# A helical minibinder against Ada

## The starting design and its binding site

The starting design is a minibinder of 63 residues, modelled against the bifunctional transcriptional activator/DNA repair enzyme Ada from Diorhabda. The target sequence may represent a single domain of that protein.

Target sequence: MFQYVVTKITSHEYGQNPNLIIHGKIITKYGPCLLAITDEEKLCFVYFCEDYNLGFKELKNIYPLSNYTLNDQIIGRFVHYFEMNATGIIHLQLKGTNFQMKVWEYLLSIQRGSTVSYEEVAKGIGNPRGSRAAANAISKNNIAYFVPCHRVISKNHNLNKYRWGVEIKKLILCEEMMNSFKN

Starting binder sequence: MSKEEEKQYEDMKIIILSLGEDVGENIEEIEEYLKKRPTMEKLLELFEKLFKKFKKKFKKKRQ

Structure prediction before any mutation:
Amino acid sequence: MFQYVVTKITSHEYGQNPNLIIHGKIITKYGPCLLAITDEEKLCFVYFCEDYNLGFKELKNIYPLSNYTLNDQIIGRFVHYFEMNATGIIHLQLKGTNFQMKVWEYLLSIQRGSTVSYEEVAKGIGNPRGSRAAANAISKNNIAYFVPCHRVISKNHNLNKYRWGVEIKKLILCEEMMNSFKN
Amino acid sequence: MSKEEEKQYEDMKIIILSLGEDVGENIEEIEEYLKKRPTMEKLLELFEKLFKKFKKKFKKKRQ
């Protein structure tokens, strides 16, 4: 179980790019992943992708004014957080609208091995009729796994949407559920 | 069963059906089995079997 410390950057503030972003590739049991941290060691991007260059393009779209350093050794130290017994304090940098940040922060409260519906997320942020808007915000999450959008399912309880593909969503969620029942 | 246990049970049924579809199992047979309200232990057995097949399928796609 992680504890989170969150730094928020609104998407319309042009001076809110970190000076330096360190990025690199890790291989997780859910697939290859581009992971990036700021020079203050805040996790700002986790993106499952087979093609690193496509992931890096997405990262640059979010932080177009930052400088970038590739460092697989520094980034590789994050691989242990993908183990089911991993704990610790995760420093996050979220960038988006105020509504998106409300949604993403709510996701941080969903415990491993549990799910909520999109409607529950909408209720949880004080907008009970806004499940479609909540779903859209969830689809824009830039930090896979640690911001646990994989734990949100539709009101018909299906698993048909995930920014990085339904198979990865199922792998993560099922590992979490398996671990939850054995403990 | 508590409300939390009932939610876990219902979530497990949904996951079982989704995994079954992915690995090409007979969904109608799985649905019939789930209608009989098996114990959580038996649900977990089926879940583990399906998830092992799903993981094998995922590894093959990545090779």

The binder rests its first and third helices against a helical stretch near the target's C-terminus. From helix 3, the phenylalanines F47, F51, F54 and F58 follow a largely nonpolar strip that includes target L171, C174 and M178, while binder M40 and L44 meet target F181. Helix 1 lies alongside, contributing M12, I15 and L19, and reaches the target's loop residue T115 through hydrogen bonds from K7 and D11. Salt bridges join binder D22, E48, K61 and R62 to target K170, K182, E167 and E50, respectively.

Every structure described here, like every gain, loss or absence of effect, is computed rather than measured. Each design is made from, and compared with, the best design so far, called the incumbent.

## Around target C174 and K170

The binder mutation L19I, in helix 1, is expected to enhance affinity. Leucine touches target C174, whereas isoleucine keeps that contact and also reaches target K170. Elsewhere, binder D11 settles against target T115. The two side chains are equal in size, but isoleucine branches closer to the backbone, so the benefit plausibly comes from a better match of shape to the cysteine and the aliphatic part of the lysine. This design becomes the incumbent.

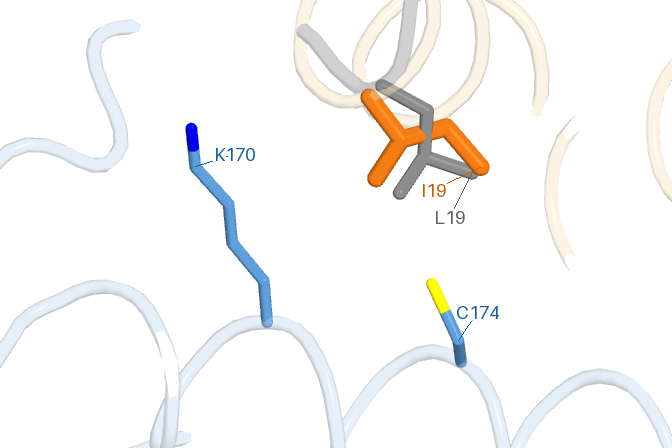
The binder mutation L19I beside target K170 and C174, with the old side chain in gray, the new one in orange and target residues in blue. Only one of the repeated predictions is pictured each time, with dashes for its possible hydrogen bonds; only those that persist from model to model count as bonds in the text.

F47Y, in helix 3, gives a poorer predicted binder. The incumbent's phenylalanine lies against target C174, M177 and M178. Tyrosine adds a hydrogen bond to the backbone of C174 but loses M177, which also parts from binder M12 and meets binder D11 instead. A likely reading is that this sulfur-rich, nonpolar patch accommodates a hydroxyl poorly, and that the new bond does not repay the cost of removing it from water. F47 is retained.

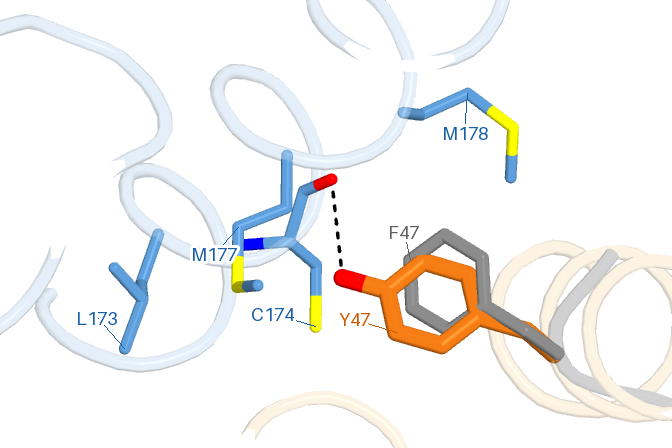
F47Y in the binder, shown with target L173, C174, M177 and M178.

The helix 1 double mutation S18Y/D22Q is predicted to be deleterious. In the incumbent, both positions engage target K170, serine through a hydrogen bond and aspartate through a salt bridge. The tyrosine spreads over target I153, N160, K169, K170 and L173, and its backbone bonds to K170. The glutamine exchanges the salt bridge for hydrogen bonds to target E167 and K170. Farther away, binder K7 loses a hydrogen bond to target T115, and binder F58 leaves target Y30. The lost charge pair or a shift in the binder's seating could outweigh the added contact, but the two mutations cannot be judged separately here. Neither is kept.

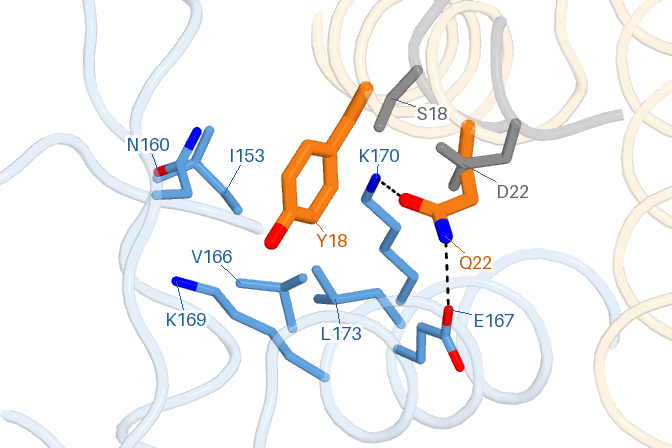
S18Y/D22Q in the binder, among target I153, N160, V166, E167, K169, K170 and L173.

## The two ends of the target's helical stretch

M12T/F58R is predicted to be neutral. In helix 1, the shorter threonine keeps methionine's contact with target F181 but no longer reaches target M177. In helix 3, F58 lies among target Y30, E167, I168 and L171. Arginine stays against L171, forms a salt bridge with E167 and bonds to the backbone of Y30, while giving up I168. Binder Q8 also gains a hydrogen bond to target S180, as some contacts with target T115 disappear. Polar gains may offset nonpolar losses, or both mutations may simply matter little. The incumbent stands.

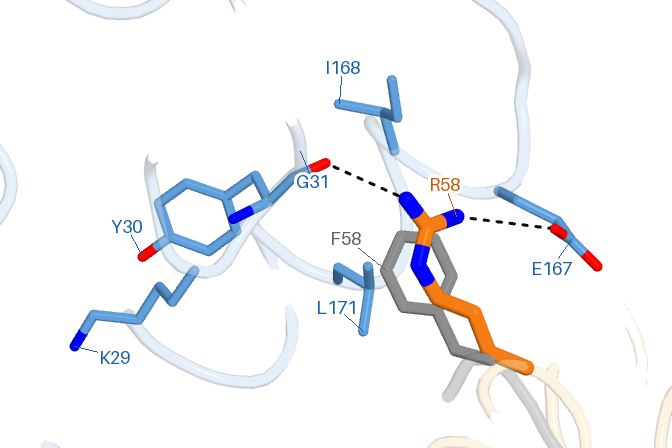
The binder mutation F58R with target K29, Y30, G31, E167, I168 and L171.

Predicted affinity is likewise little changed by F58Y. The tyrosine remains against target E167 and L171 and hydrogen-bonds to the backbone of target Y30, but loses phenylalanine's contact with target I168. Together with the arginine design, this suggests that binder position 58 tolerates a polar tip on a side chain long enough to cover L171. Phenylalanine stays.

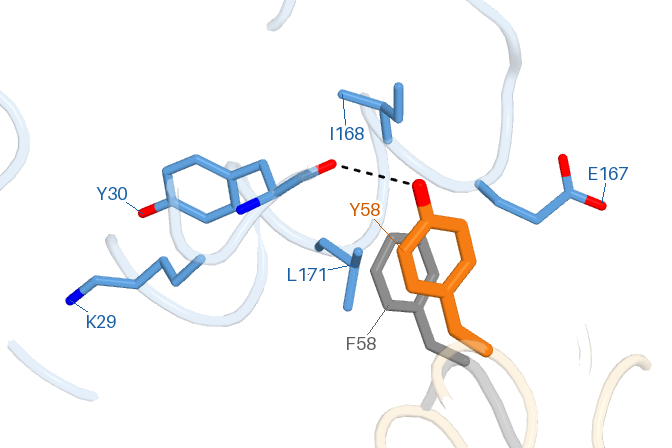
F58Y in the binder, near target K29, Y30, E167, I168 and L171.

Q8M, early in helix 1, is expected neither to enhance nor to reduce affinity. Methionine touches target F181 just as glutamine does, and binder L17 picks up a contact with target H157. The more hydrophobic side chain finds no new partner, which may be why it offers no advantage, and it is not adopted.

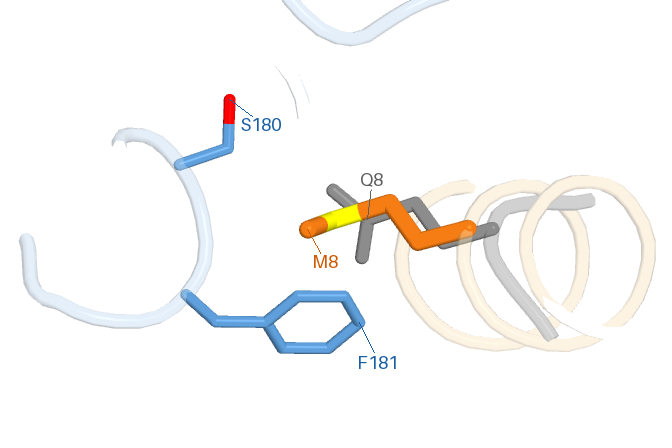
The binder mutation Q8M next to target S180 and F181.

With K61R, near the end of helix 3, the predicted effect is again neutral. Lysine forms a salt bridge with target E167, whereas arginine, despite its equal charge, only grazes that residue. The contact between binder L17 and target H157 appears here too. The salt bridge probably contributes little, as is common for ion pairs exposed to water, and the incumbent still carries L19I alone.

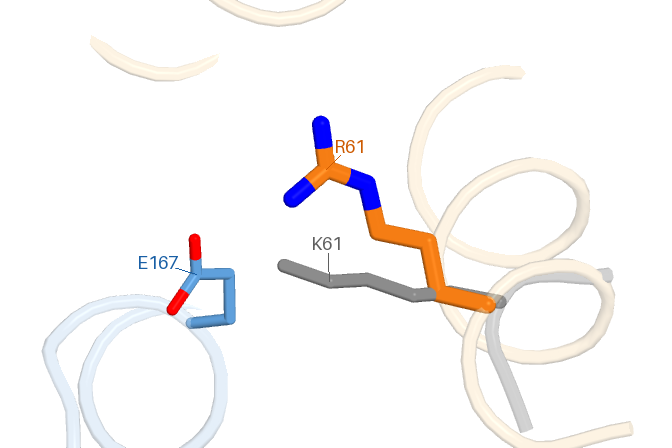
K61R in the binder, shown with target E167.

L44F/F54Y, which alters two well-separated positions in helix 3, yields a better predicted binder. Leucine at position 44 reaches only target F181, while phenylalanine extends across target M178, F181 and K182. At position 54, tyrosine preserves the ring's contacts with target K170 and L171 and adds a hydrogen bond to the backbone of target E167. Binder M12 meanwhile loses touch with F181. Broader nonpolar coverage and the new hydrogen bond are both plausible sources of the gain, and this design alone does not distinguish them. Both mutations join L19I in the incumbent.

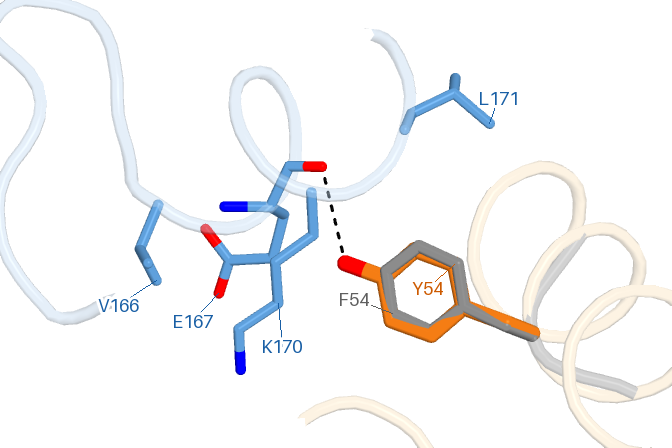
The binder mutation F54Y with target V166, E167, K170 and L171.

## Helix 1 and the neighbouring target loop

S18W leaves expected affinity about where it was. Serine touches target L159 and hydrogen-bonds to target K170. Tryptophan gives up those interactions and lies across target H157, N160, V166, K169 and K170, while binder I14 gains a contact with target K155. There is apparently room for a large ring, so bulk alone is unlikely to explain the result of S18Y/D22Q. Yet the wider footprint brings no predicted benefit, and the mutation is set aside.

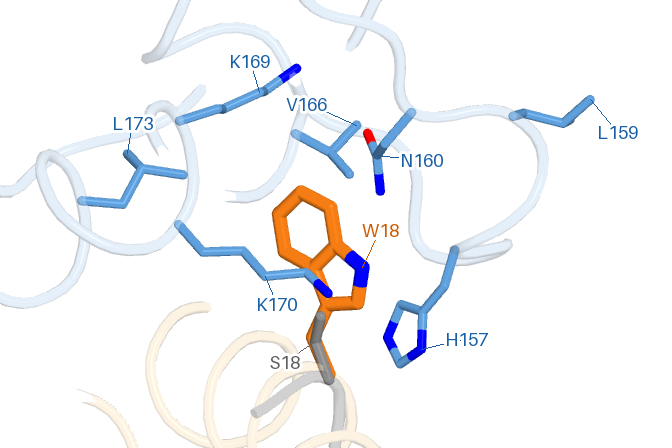
S18W in the binder, among target H157, L159, N160, V166, K169, K170 and L173.

I14E is expected to reduce affinity. In the incumbent, the isoleucine rests against I153 in the target's loop, whereas glutamate leaves that residue and touches target H157. The change replaces an aliphatic pairing with a carboxylate that forms no salt bridge. Lost hydrophobic contact and the cost of bringing an uncompensated charge to the interface are both reasonable explanations. I14 is retained.

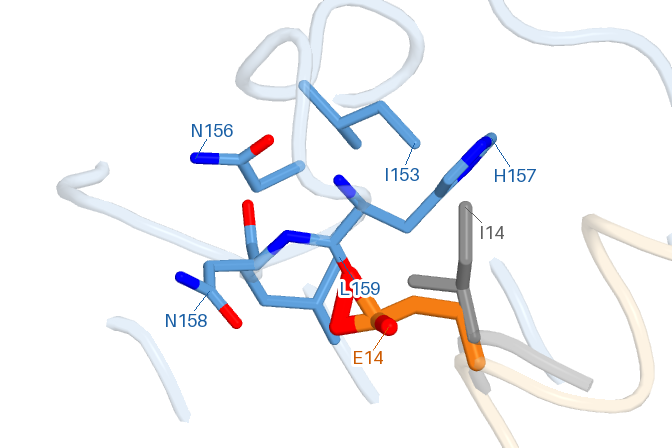
The binder mutation I14E beside target I153, N156, H157, N158 and L159.

## Side chains along both binder helices

The conservative helix 1 mutation M12L is predicted to be neutral. Methionine lies against target M177, which the shorter, branched leucine only brushes. Binder S18 also draws away from target L159, and binder D22 fits less closely against target K170. The contacts do not explain why these losses carry no evident cost, although M12T/F58R also gives up the M177 contact without a net penalty. Methionine remains.

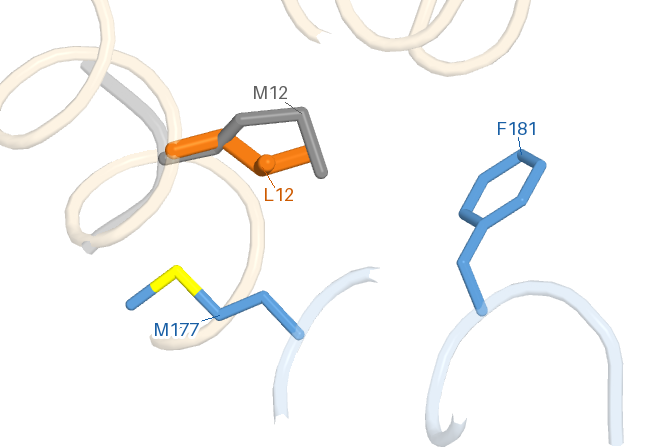
M12L in the binder, shown with target M177 and F181.

E48Y, in helix 3, makes neither a better nor a poorer predicted binder. Glutamate and tyrosine both touch target M178, so the ring recruits no additional partner. A salt bridge appears between binder K55 and target E175, without a discernible overall benefit. Position 48 seems not to depend on its negative charge, and the incumbent is unchanged.

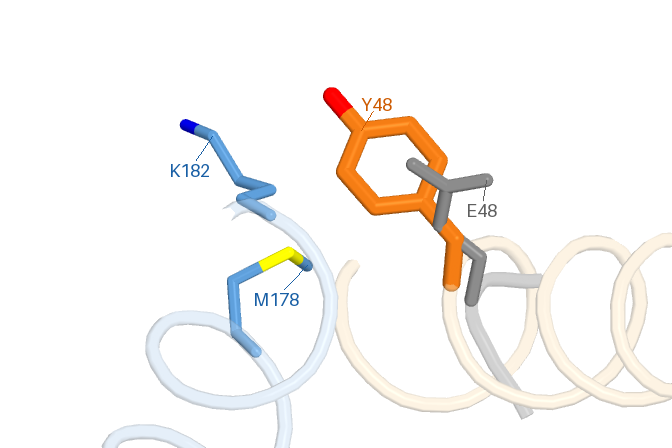
The binder mutation E48Y near target M178 and K182.

No appreciable change in affinity is predicted for E21V. Neither glutamate nor valine makes a lasting contact with the target from this helix 1 position, which probably explains why so large a change in chemistry has so little effect. It is not carried forward.

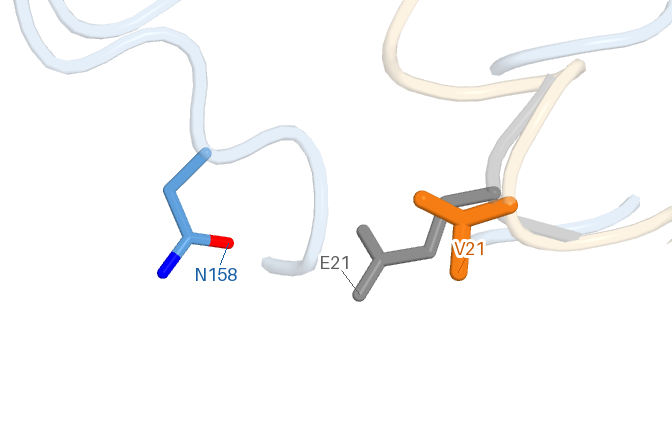
E21V in the binder, shown with target N158.

Q8M/Y54F, which pairs an earlier mutation with a reversion, is predicted to be neutral. Methionine rests on target S180 and F181, where glutamine makes only glancing contact. Phenylalanine at binder position 54 keeps target K170 and L171 but loses the hydrogen bond to the backbone of target E167. Since Q8M alone is neutral in an earlier background, the hydroxyl appears dispensable, pointing to L44F as the likelier source of the gain from L44F/F54Y. The inference is indirect, because methionine could be compensating here. The incumbent keeps Q8 and Y54.

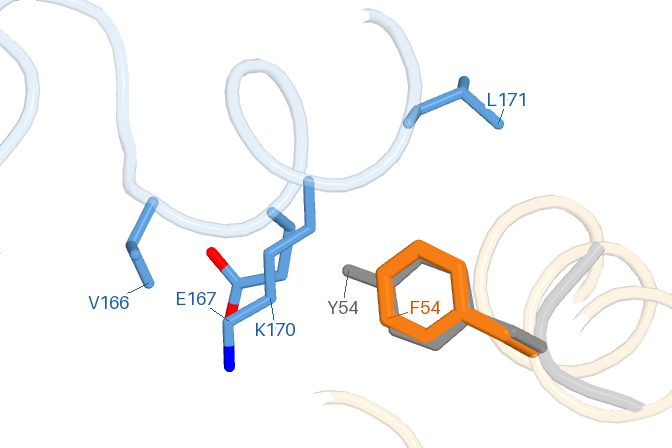
The binder mutation Y54F with target V166, E167, K170 and L171.

S18A, in helix 1, is predicted to be beneficial. Alanine preserves serine's contact with target L159, and the hydrogen bond to target K170 now comes from the binder's backbone. Binder Q8 and M12 gain contacts with target M177 and F181, respectively, while binder D22 fits less closely against K170 but keeps its salt bridge. Alanine favors helix formation more than serine does and presents a nonpolar methyl group to the leucine. It may therefore help the helix seat well while retaining the L159 contact that both aromatic replacements lose. The mutation is adopted.

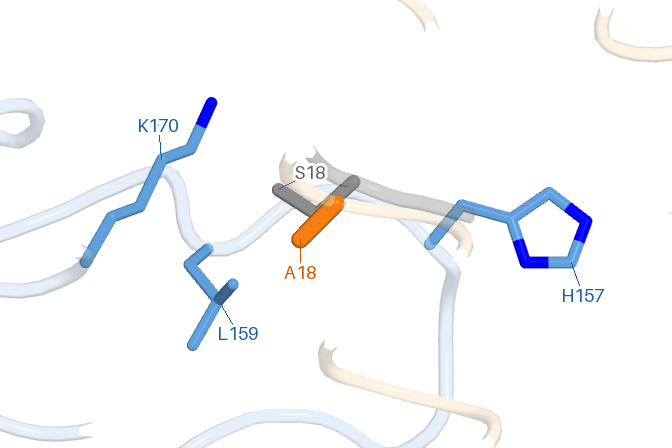
S18A in the binder, beside target H157, L159 and K170.

## The interface as a whole

The best design overall is L19I/L44F/F54Y/S18A. It is a far better predicted binder than the starting design, and its interface is modelled with confidence.

Final binder sequence: MSKEEEKQYEDMKIIILAIGEDVGENIEEIEEYLKKRPTMEKLFELFEKLFKKYKKKFKKKRQ

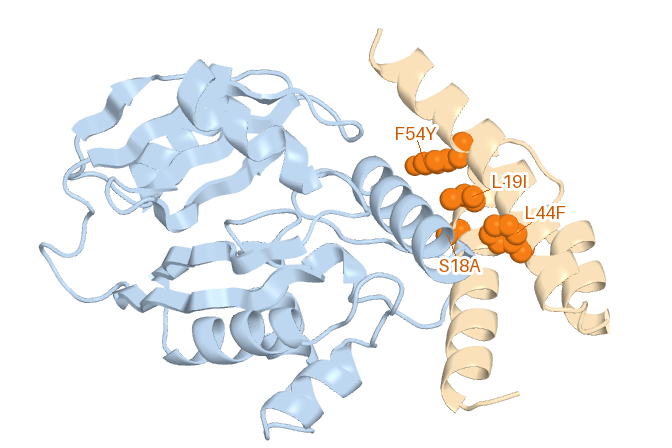
The whole final complex, with the target in pale blue, the binder in pale orange and the side chains changed by S18A/L19I/L44F/F54Y as orange spheres.

The predictions favor a binder that covers the target's surface from L171 to F181 with aromatic side chains from helix 3. Binder position 47 prefers phenylalanine to tyrosine, position 44 probably benefits from phenylalanine, and positions 54 and 58 accept either ring. Binder F51 and I15 occupy central nonpolar sites, and K7 and D11 bond to target T115, although none of these is tested by mutation.

On helix 1, the predictions favor modest nonpolar side chains: isoleucine at 19 against target K170 and C174, alanine at 18 against target L159, and isoleucine at 14 against target I153. Keeping binder D22 opposite target K170 is prudent, though its contribution is not isolated. The substitutions tried at binder positions 8, 12, 21, 48 and 61 make little predicted difference. The changes to avoid are a negative charge at 14, a ring hydroxyl at 47 and the S18Y/D22Q combination. Against this target, well-fitted nonpolar contact appears to be a more dependable route to higher predicted affinity than added bulk or hydrogen bonds alone.